Biochemist: The target is a bacterial MIP18 family-like domain-containing protein, and the binder is a three-helix minibinder. The sequences are:

Target: MAIPQNQVFEKLKQCIDPELGINIVDLGLVYSINIENSHVHILMTLTTPGCPLDSYFVKDITAKLKTIKEVKDVSVEMTFEPPWAPSKMSDESKDLLGFIN
Starting binder, our first reference: NDYIDRIEEQLDRAEREVRRLDPDDAAELLKRLRRIRRLFRAAKRARSSDPRAYRLIEARLIRAALIFNVALRRVLKRRRRRRGRHHHQ

Structures and outcomes alike are computed; no experiment has checked any of these effects. First, a double mutant in helix 3, A59M with L66Y. Relative to the reference, is it a tighter or a looser binder of the target?

Structural biologist: Far looser, by prediction. In the reference, A59 rests on target T48, and L66 sits among target L20, M89 and L97. With both swaps in, the model finds no docked arrangement it can trust, so there are no new contacts to read. Tyrosine is bulkier than leucine and brings a hydroxyl into an oily spot, which may be part of the trouble, but the pair can't be split. The reference stays.

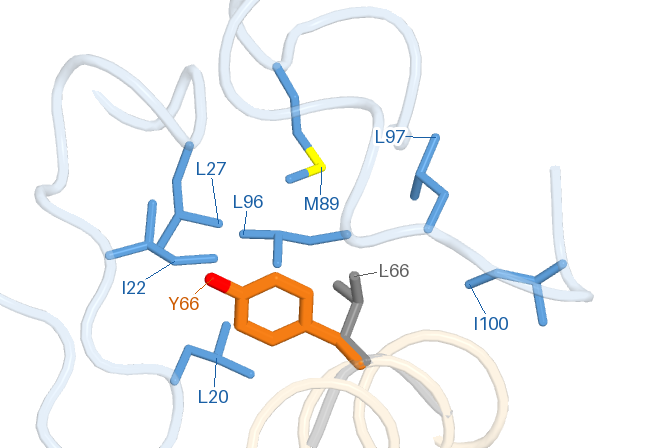
L66Y laid onto the earlier design's pose, with the old side chain in gray, the new one in orange and target residues, including L20, M89 and L97, in blue. The close-ups each come from a single predicted structure, whose polar contacts are dashed; some don't hold up in repeat predictions, and the text doesn't count them.

Biochemist: Then go smaller at the same place: L66A, together with F68Y, also in helix 3. Does this leave binding intact?

Structural biologist: No, the model expects it to impair binding severely. L66 starts with the same three hydrophobic target neighbors, and F68 lies against target F99. Again no dependable pose emerges. Alanine offers much less oily surface than leucine, a plausible cause, though F68Y could contribute by adding a polar group beside F99. Neither swap is kept.

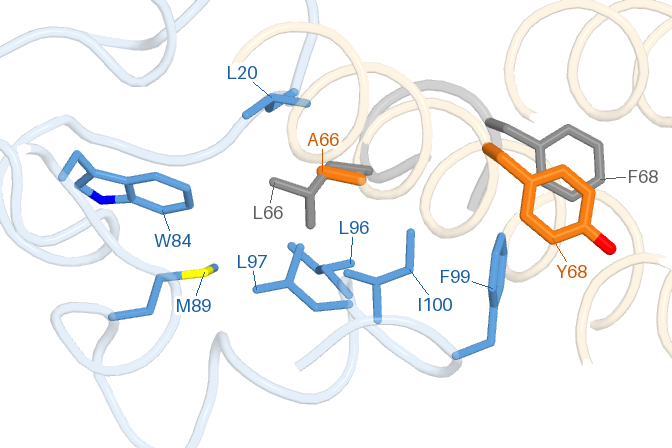
L66A and F68Y, with target residues including L20, M89, L97 and F99.

Biochemist: I would like to ask, if you don't mind, whether R60E with R73Y is bad news for the binding of the binder.

Structural biologist: Yes, very bad news, as modelled. Both are in helix 3. R60 only grazes target T48, but the R73 side chain hydrogen-bonds to the backbone of target D95 and lies along D95 and L96. The mutant has no reliable pose. R73Y removes a positive charge next to an acidic residue, which probably hurts; R60E reverses a charge, and its share is unknown. The reference is unchanged.

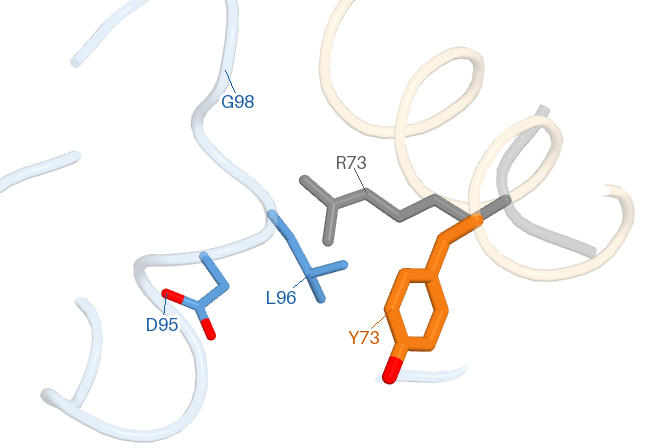
R73Y, with target residues D95, L96 and G98.

Biochemist: Now helix 1, with Q10F and R13Q. Would this mutant be preferred over the reference for engaging the target?

Structural biologist: Yes, it is predicted to bind better, by a plain margin. Q10 already touches target F99, and F10 keeps that contact, now with an aromatic ring instead of a polar amide. That likely suits F99 better. R13 has no steady target contact, nor does Q13. Elsewhere, Y3 picks up target P86 and V70 picks up L20, while L11 lets go of F99, and I62 and A65 let go of I100. The two swaps weren't separated, so both carry forward into the new reference.

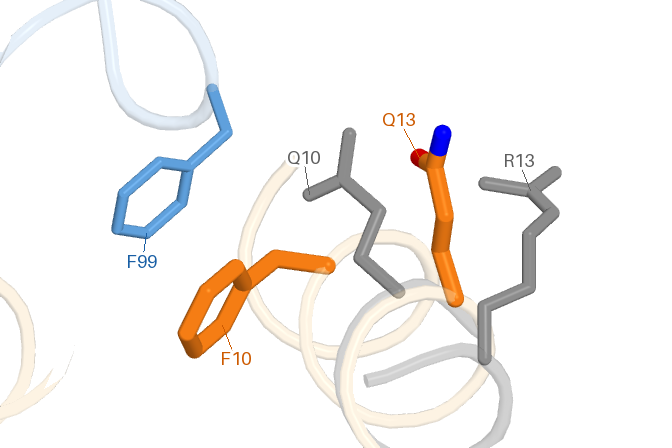
Q10F and R13Q, with target residue F99.

Biochemist: Say we engineered R63M and R73S into that new reference, both in helix 3. Gain, loss, or no real change in binding?

Structural biologist: A large loss, by prediction. R63 forms salt bridges with target D17 and E19 and hydrogen-bonds to T47; R73 packs against L96. The mutant yields no trustworthy pose. Methionine is uncharged, so it can't answer those two acids, which is the likeliest reason. R73S also gives up a long, charged side chain, so the blame may be shared. Both swaps are dropped.

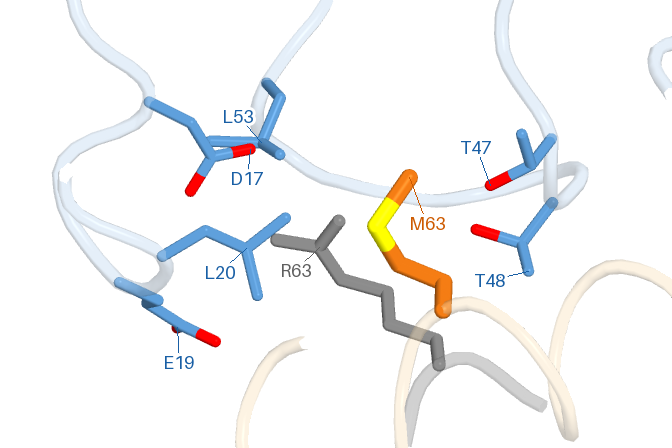
R63M, with target residues including D17, E19 and T47.

Biochemist: Back to position 10, with F10I, plus R60K in helix 3. Relative to the reference, is this mutant a tighter or a looser binder?

Structural biologist: Much looser, according to the model. F10 packs on target F99; I10 has no lasting contact with the target at all. K60 merely brushes T48, just as R60 does. N69 gains a contact with L96, evidently not enough to compensate. Isoleucine has no aromatic ring to set against F99, so the F10I half looks the more suspect, though that remains an inference. F10 and R60 stay.

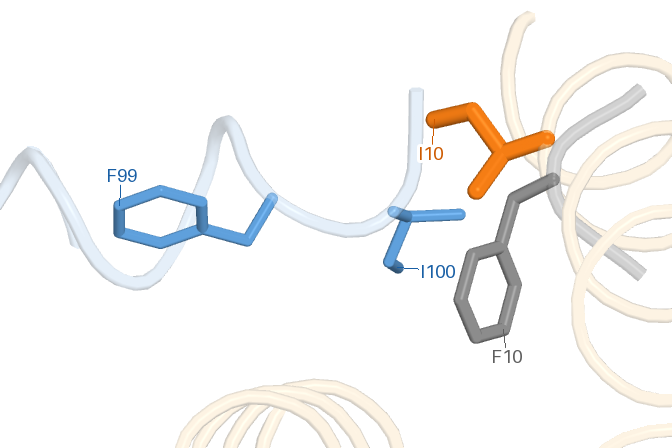
F10I, with target residues F99 and I100.

Biochemist: Two more in helix 1, Y3F and I7R. Does this pair leave binding intact?

Structural biologist: No, it is predicted to impair binding, plainly rather than drastically. Y3 lies against target P86 and I100, and F3 loses both. R7, where isoleucine had no steady contact, now hydrogen-bonds to the backbone of F99 and packs on F99 and I100. L11, I62 and A65 also regain target neighbors. So new contacts appear and the mutant still ranks lower; losing Y3's contacts may outweigh them, but the contacts alone don't settle it. The reference is kept.

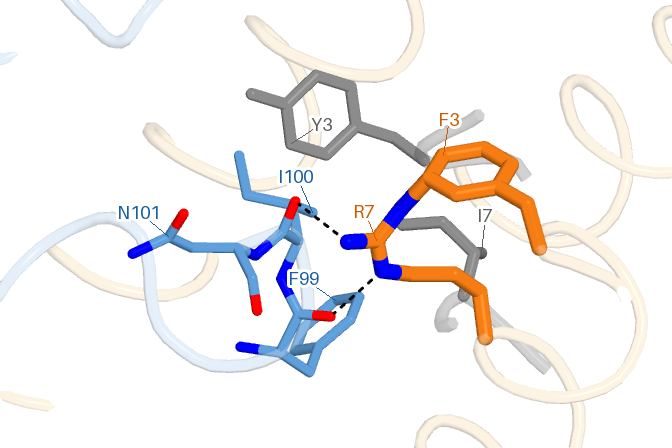
Y3F and I7R, with the old binder laid onto the new pose and target residues F99, I100 and N101.

Biochemist: I would like to ask, if you don't mind, whether R60K with R63H is bad news for binding.

Structural biologist: Yes, seriously bad news in the model. R63 holds its salt bridges to target D17 and E19 and its hydrogen bond to T47; with H63 no credible pose is found. Histidine is shorter than arginine and mostly uncharged at neutral pH, so it is probably a poor partner for two acids. R60K keeps the charge at a position that hardly meets the target, but its effect isn't isolated. Neither is adopted.

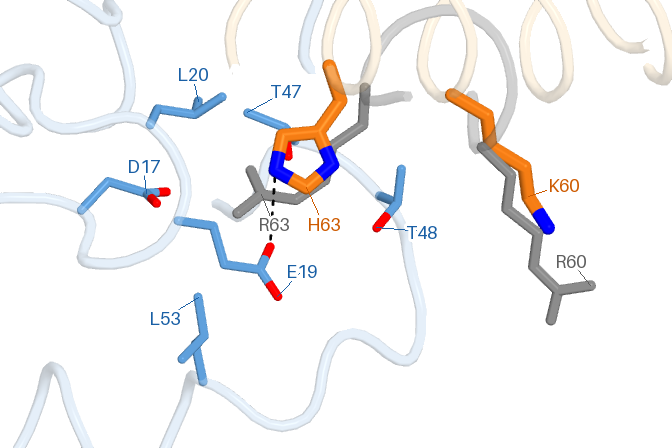
R63H and R60K, with target residues including D17, E19 and T47.

Biochemist: Next, Y3N and F10H in helix 1. Would this mutant be preferred over the reference?

Structural biologist: No, the reference is predicted to bind better, by a plain margin. N3 loses Y3's contacts with target P86 and I100. H10 still packs on F99 and adds a hydrogen bond to its backbone, and L11, I62 and R63 pick up contacts too. Asparagine is small and polar, a weak substitute for tyrosine beside proline and isoleucine, which may explain the drop. Both swaps are left out.

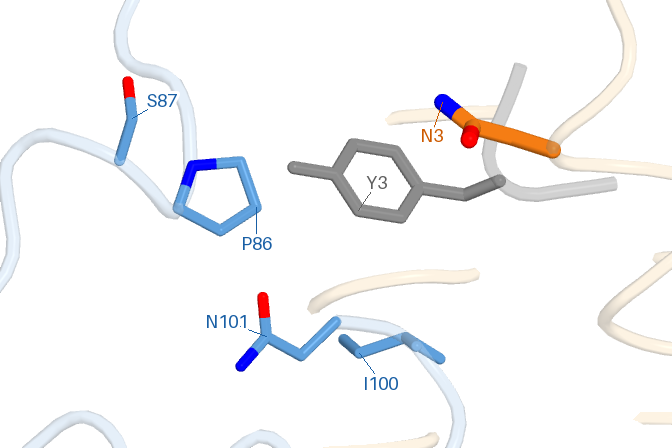
Y3N, with target residues P86, S87, I100 and N101.

Biochemist: Say we engineered F10M and V70W into the binder, one in helix 1 and one in helix 3. Gain, loss, or no real change?

Structural biologist: A plain loss, by prediction. M10 still touches target F99, and W70 keeps V70's contact with L20 while adding G21. But the whole binder shifts: Y3 trades P86 for L97, including a hydrogen bond to its backbone, and L11 returns to F99. Tryptophan is far larger than valine, so it may be what forces the shift, but F10M changes at the same time. The reference holds.

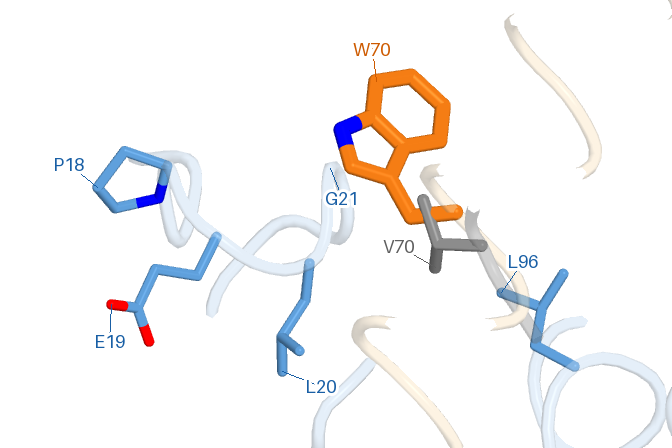
V70W, with target residues P18, E19, L20, G21 and L96.

Biochemist: Two swaps to alanine now, E17A in helix 1 and I62A in helix 3. Is this mutant a tighter or a looser binder than the reference?

Structural biologist: Tighter, the model predicts, by a plain margin. E17 has no steady target contact, whereas A17 packs on target F99. A62, though smaller than I62, still meets W84 and P86. The pose moves: Y3 reaches L97, F10 adds G98 and Q13 now touches F99, while A59 leaves T48, I67 leaves E19 and R73 leaves L96. Removing a charge near F99 and trimming bulk at 62 may together allow a closer fit, but nothing separates them. Both are carried forward, giving a new reference.

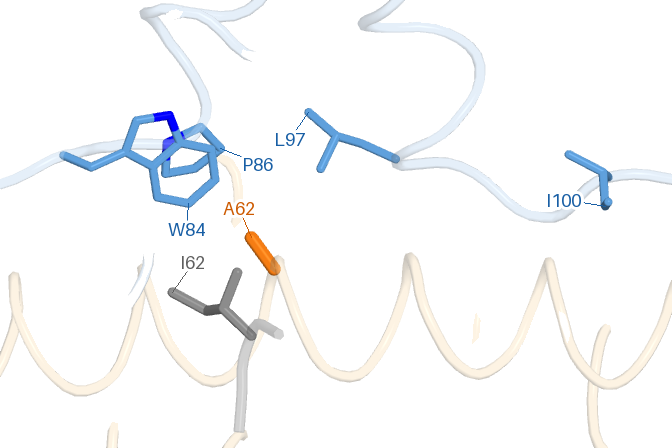
I62A, with target residues W84, P86, L97 and I100.

Biochemist: On that reference, I67V and V70R, both in helix 3. Does this leave binding intact?

Structural biologist: No, binding is predicted to be badly impaired. I67 and V70 both pack on target L20, and the mutant has no pose worth trusting. Arginine puts a charge where valine met an oily leucine, a likely problem; I67V only trims a little bulk, yet can't be cleared. The reference remains.

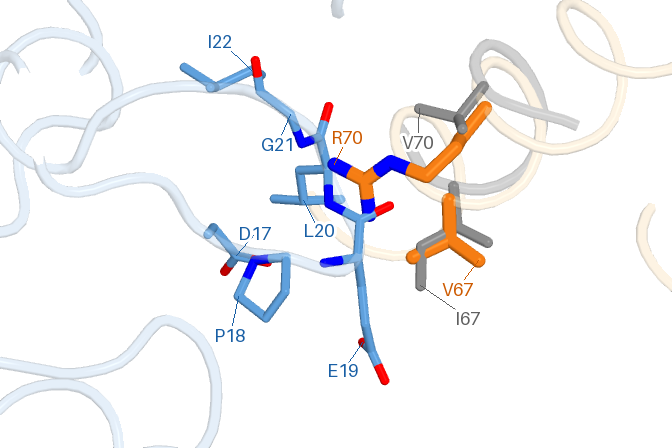
V70R and I67V laid onto the earlier design's pose, with target residues including P18, E19, L20 and G21.

Biochemist: V70R again, this time with R6I in helix 1. If you don't mind my asking, is that bad news for binding?

Structural biologist: Yes, and again the predicted damage is large. R6 only skims target K94 and G98, while V70 sits on L20. No reliable pose survives. V70R is common to both failures, and its charge beside L20 is a reasonable suspect, though it has never been tried alone. Neither swap is kept.

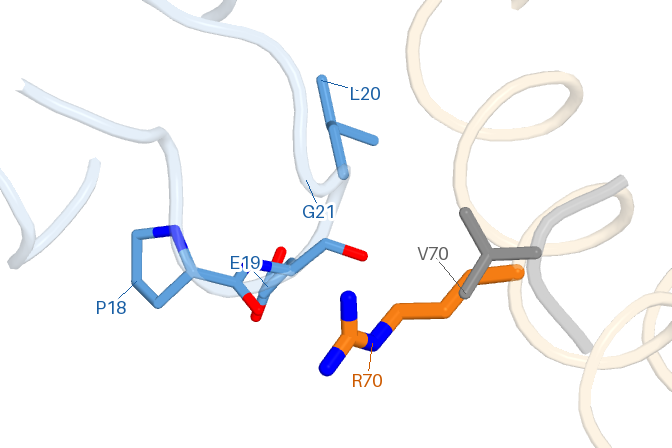
V70R laid onto the earlier design's pose, with target residues P18, E19, L20 and G21.

Biochemist: And I67V without V70R, paired instead with A65Q, also in helix 3? Would this mutant be preferred?

Structural biologist: No, the reference is predicted to bind far better. Here there is a pose, but a shifted one. Q65 packs on target F99 and I100, where A65 only skimmed L97. V67 has just a faint touch on E19 and L20, where I67 packed on L20. Y3 swaps P86 and L97 for F99 and I100, F10 loses G98, and R6 gains a hydrogen bond to the backbone of N101. With gains and losses mixed, the contacts don't explain so large a drop. A65 and I67 stay.

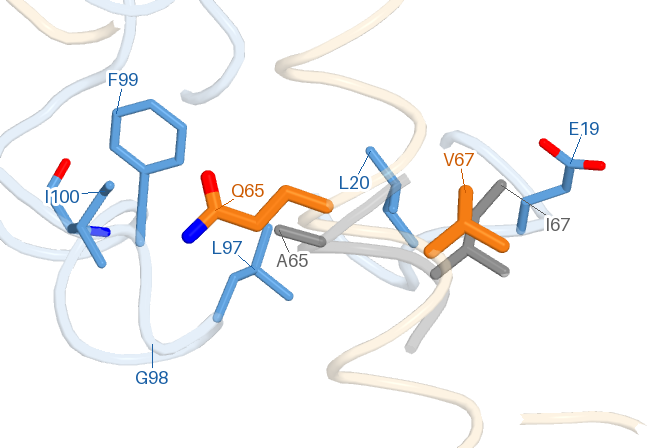
A65Q and I67V, with target residues including L20, L97, F99 and I100.

Biochemist: Say we engineered R6N and R63F into the binder. Gain, loss, or no real change?

Structural biologist: A large predicted loss. R63 still bridges to target D17 and E19, hydrogen-bonds to T47 and packs on L20. With F63 the model has no dependable pose. Phenylalanine can be oily towards L20 but has no charge for the acids, which probably matters more. R6N alters a residue with only glancing contacts, so it seems the lesser suspect. The reference is unchanged.

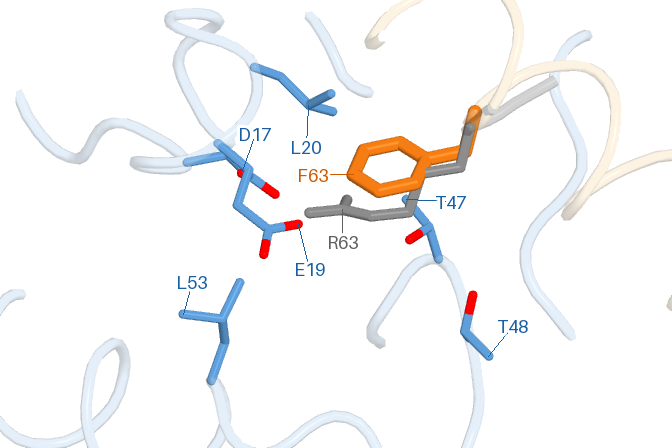
R63F laid onto the earlier design's pose, with target residues including D17, E19, L20 and T47.

Biochemist: R63H returns, now with L66T. Tighter or looser than the reference?

Structural biologist: Far looser, as computed. Two well-connected helix 3 residues change at once: R63, with its acidic partners, and L66, which packs on target L20, M89, L96 and L97. No convincing pose results. Histidine gives up most of the charge, and threonine is smaller and more polar than leucine; either could be enough, and this mutant can't say which. Both are rejected.

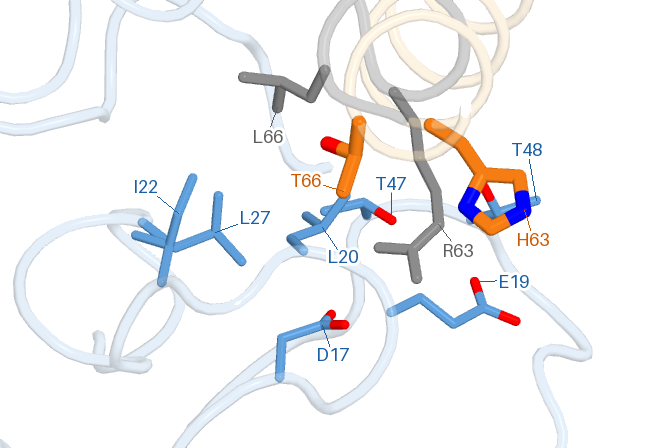
L66T and R63H laid onto the earlier design's pose, with target residues including D17, E19, L20 and T47.

Biochemist: A59L with R73K, both in helix 3. Does this leave binding intact?

Structural biologist: No, it is predicted to impair binding heavily. A59 packs on target W84 and R73 on I100, and the mutant gives no reliable pose. Leucine is much bulkier than alanine and may crowd W84. R73K keeps the positive charge, so charge loss can't be the reason there, but the swap isn't exonerated. The reference stands.

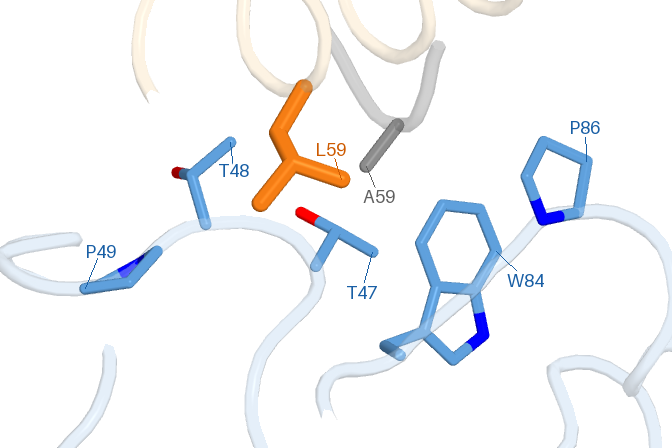
A59L, with target residues T47, T48, P49, W84 and P86.

Biochemist: So which design is the overall best?

Structural biologist: The one carrying Q10F, R13Q, E17A and I62A, predicted to bind far better than the starting binder.

Final binder: NDYIDRIEEFLDQAERAVRRLDPDDAAELLKRLRRIRRLFRAAKRARSSDPRAYRLIEARLARAALIFNVALRRVLKRRRRRRGRHHHQ

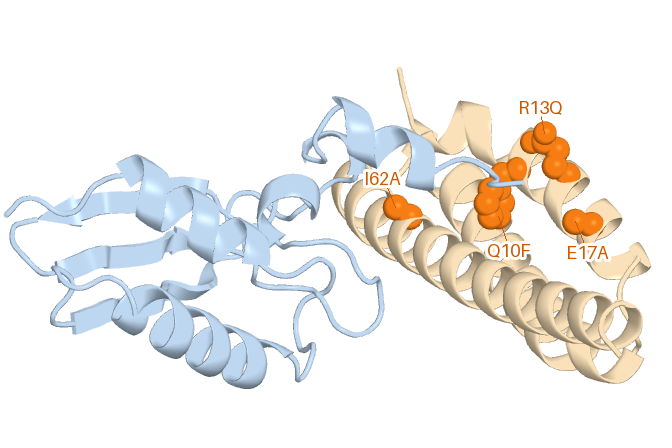
The whole final complex, target in pale blue and binder in pale orange, with the side chains that differ from the start as orange spheres.

Biochemist: What, then, does this target want from a binder?

Structural biologist: The predictions favor a long, positively charged arginine at 63, facing target D17 and E19; methionine, histidine and phenylalanine all appear only in failed mutants. They favor leucine at 66, among L20, M89, L96 and L97, where tyrosine, alanine and threonine fare no better. Beside L20, keep I67 and a modest, uncharged V70: arginine there accompanies two collapses, and tryptophan a milder loss.

Biochemist: And helix 1?

Structural biologist: It should offer F99 an aromatic F10, since isoleucine, methionine and histidine all come with losses, and keep Y3 near P86 and L97. A17 adds to the F99 contact. Near W84, small side chains look best: A62 came in with a gain, while methionine and leucine at 59 came with failures. R73 is also worth keeping, as tyrosine, serine and even lysine there belong to failed mutants.

Biochemist: How firm is all that?

Structural biologist: Only moderately. Every mutant carries two swaps, so repeated patterns are suggestive, not proof. R60 is a good example: its swaps appear only in losing mutants, yet it hardly meets the target, so its role stays open. What to avoid, on these predictions, is losing the charge at 63, putting charge at 70, shrinking or adding polarity at 66, and adding bulk at 59.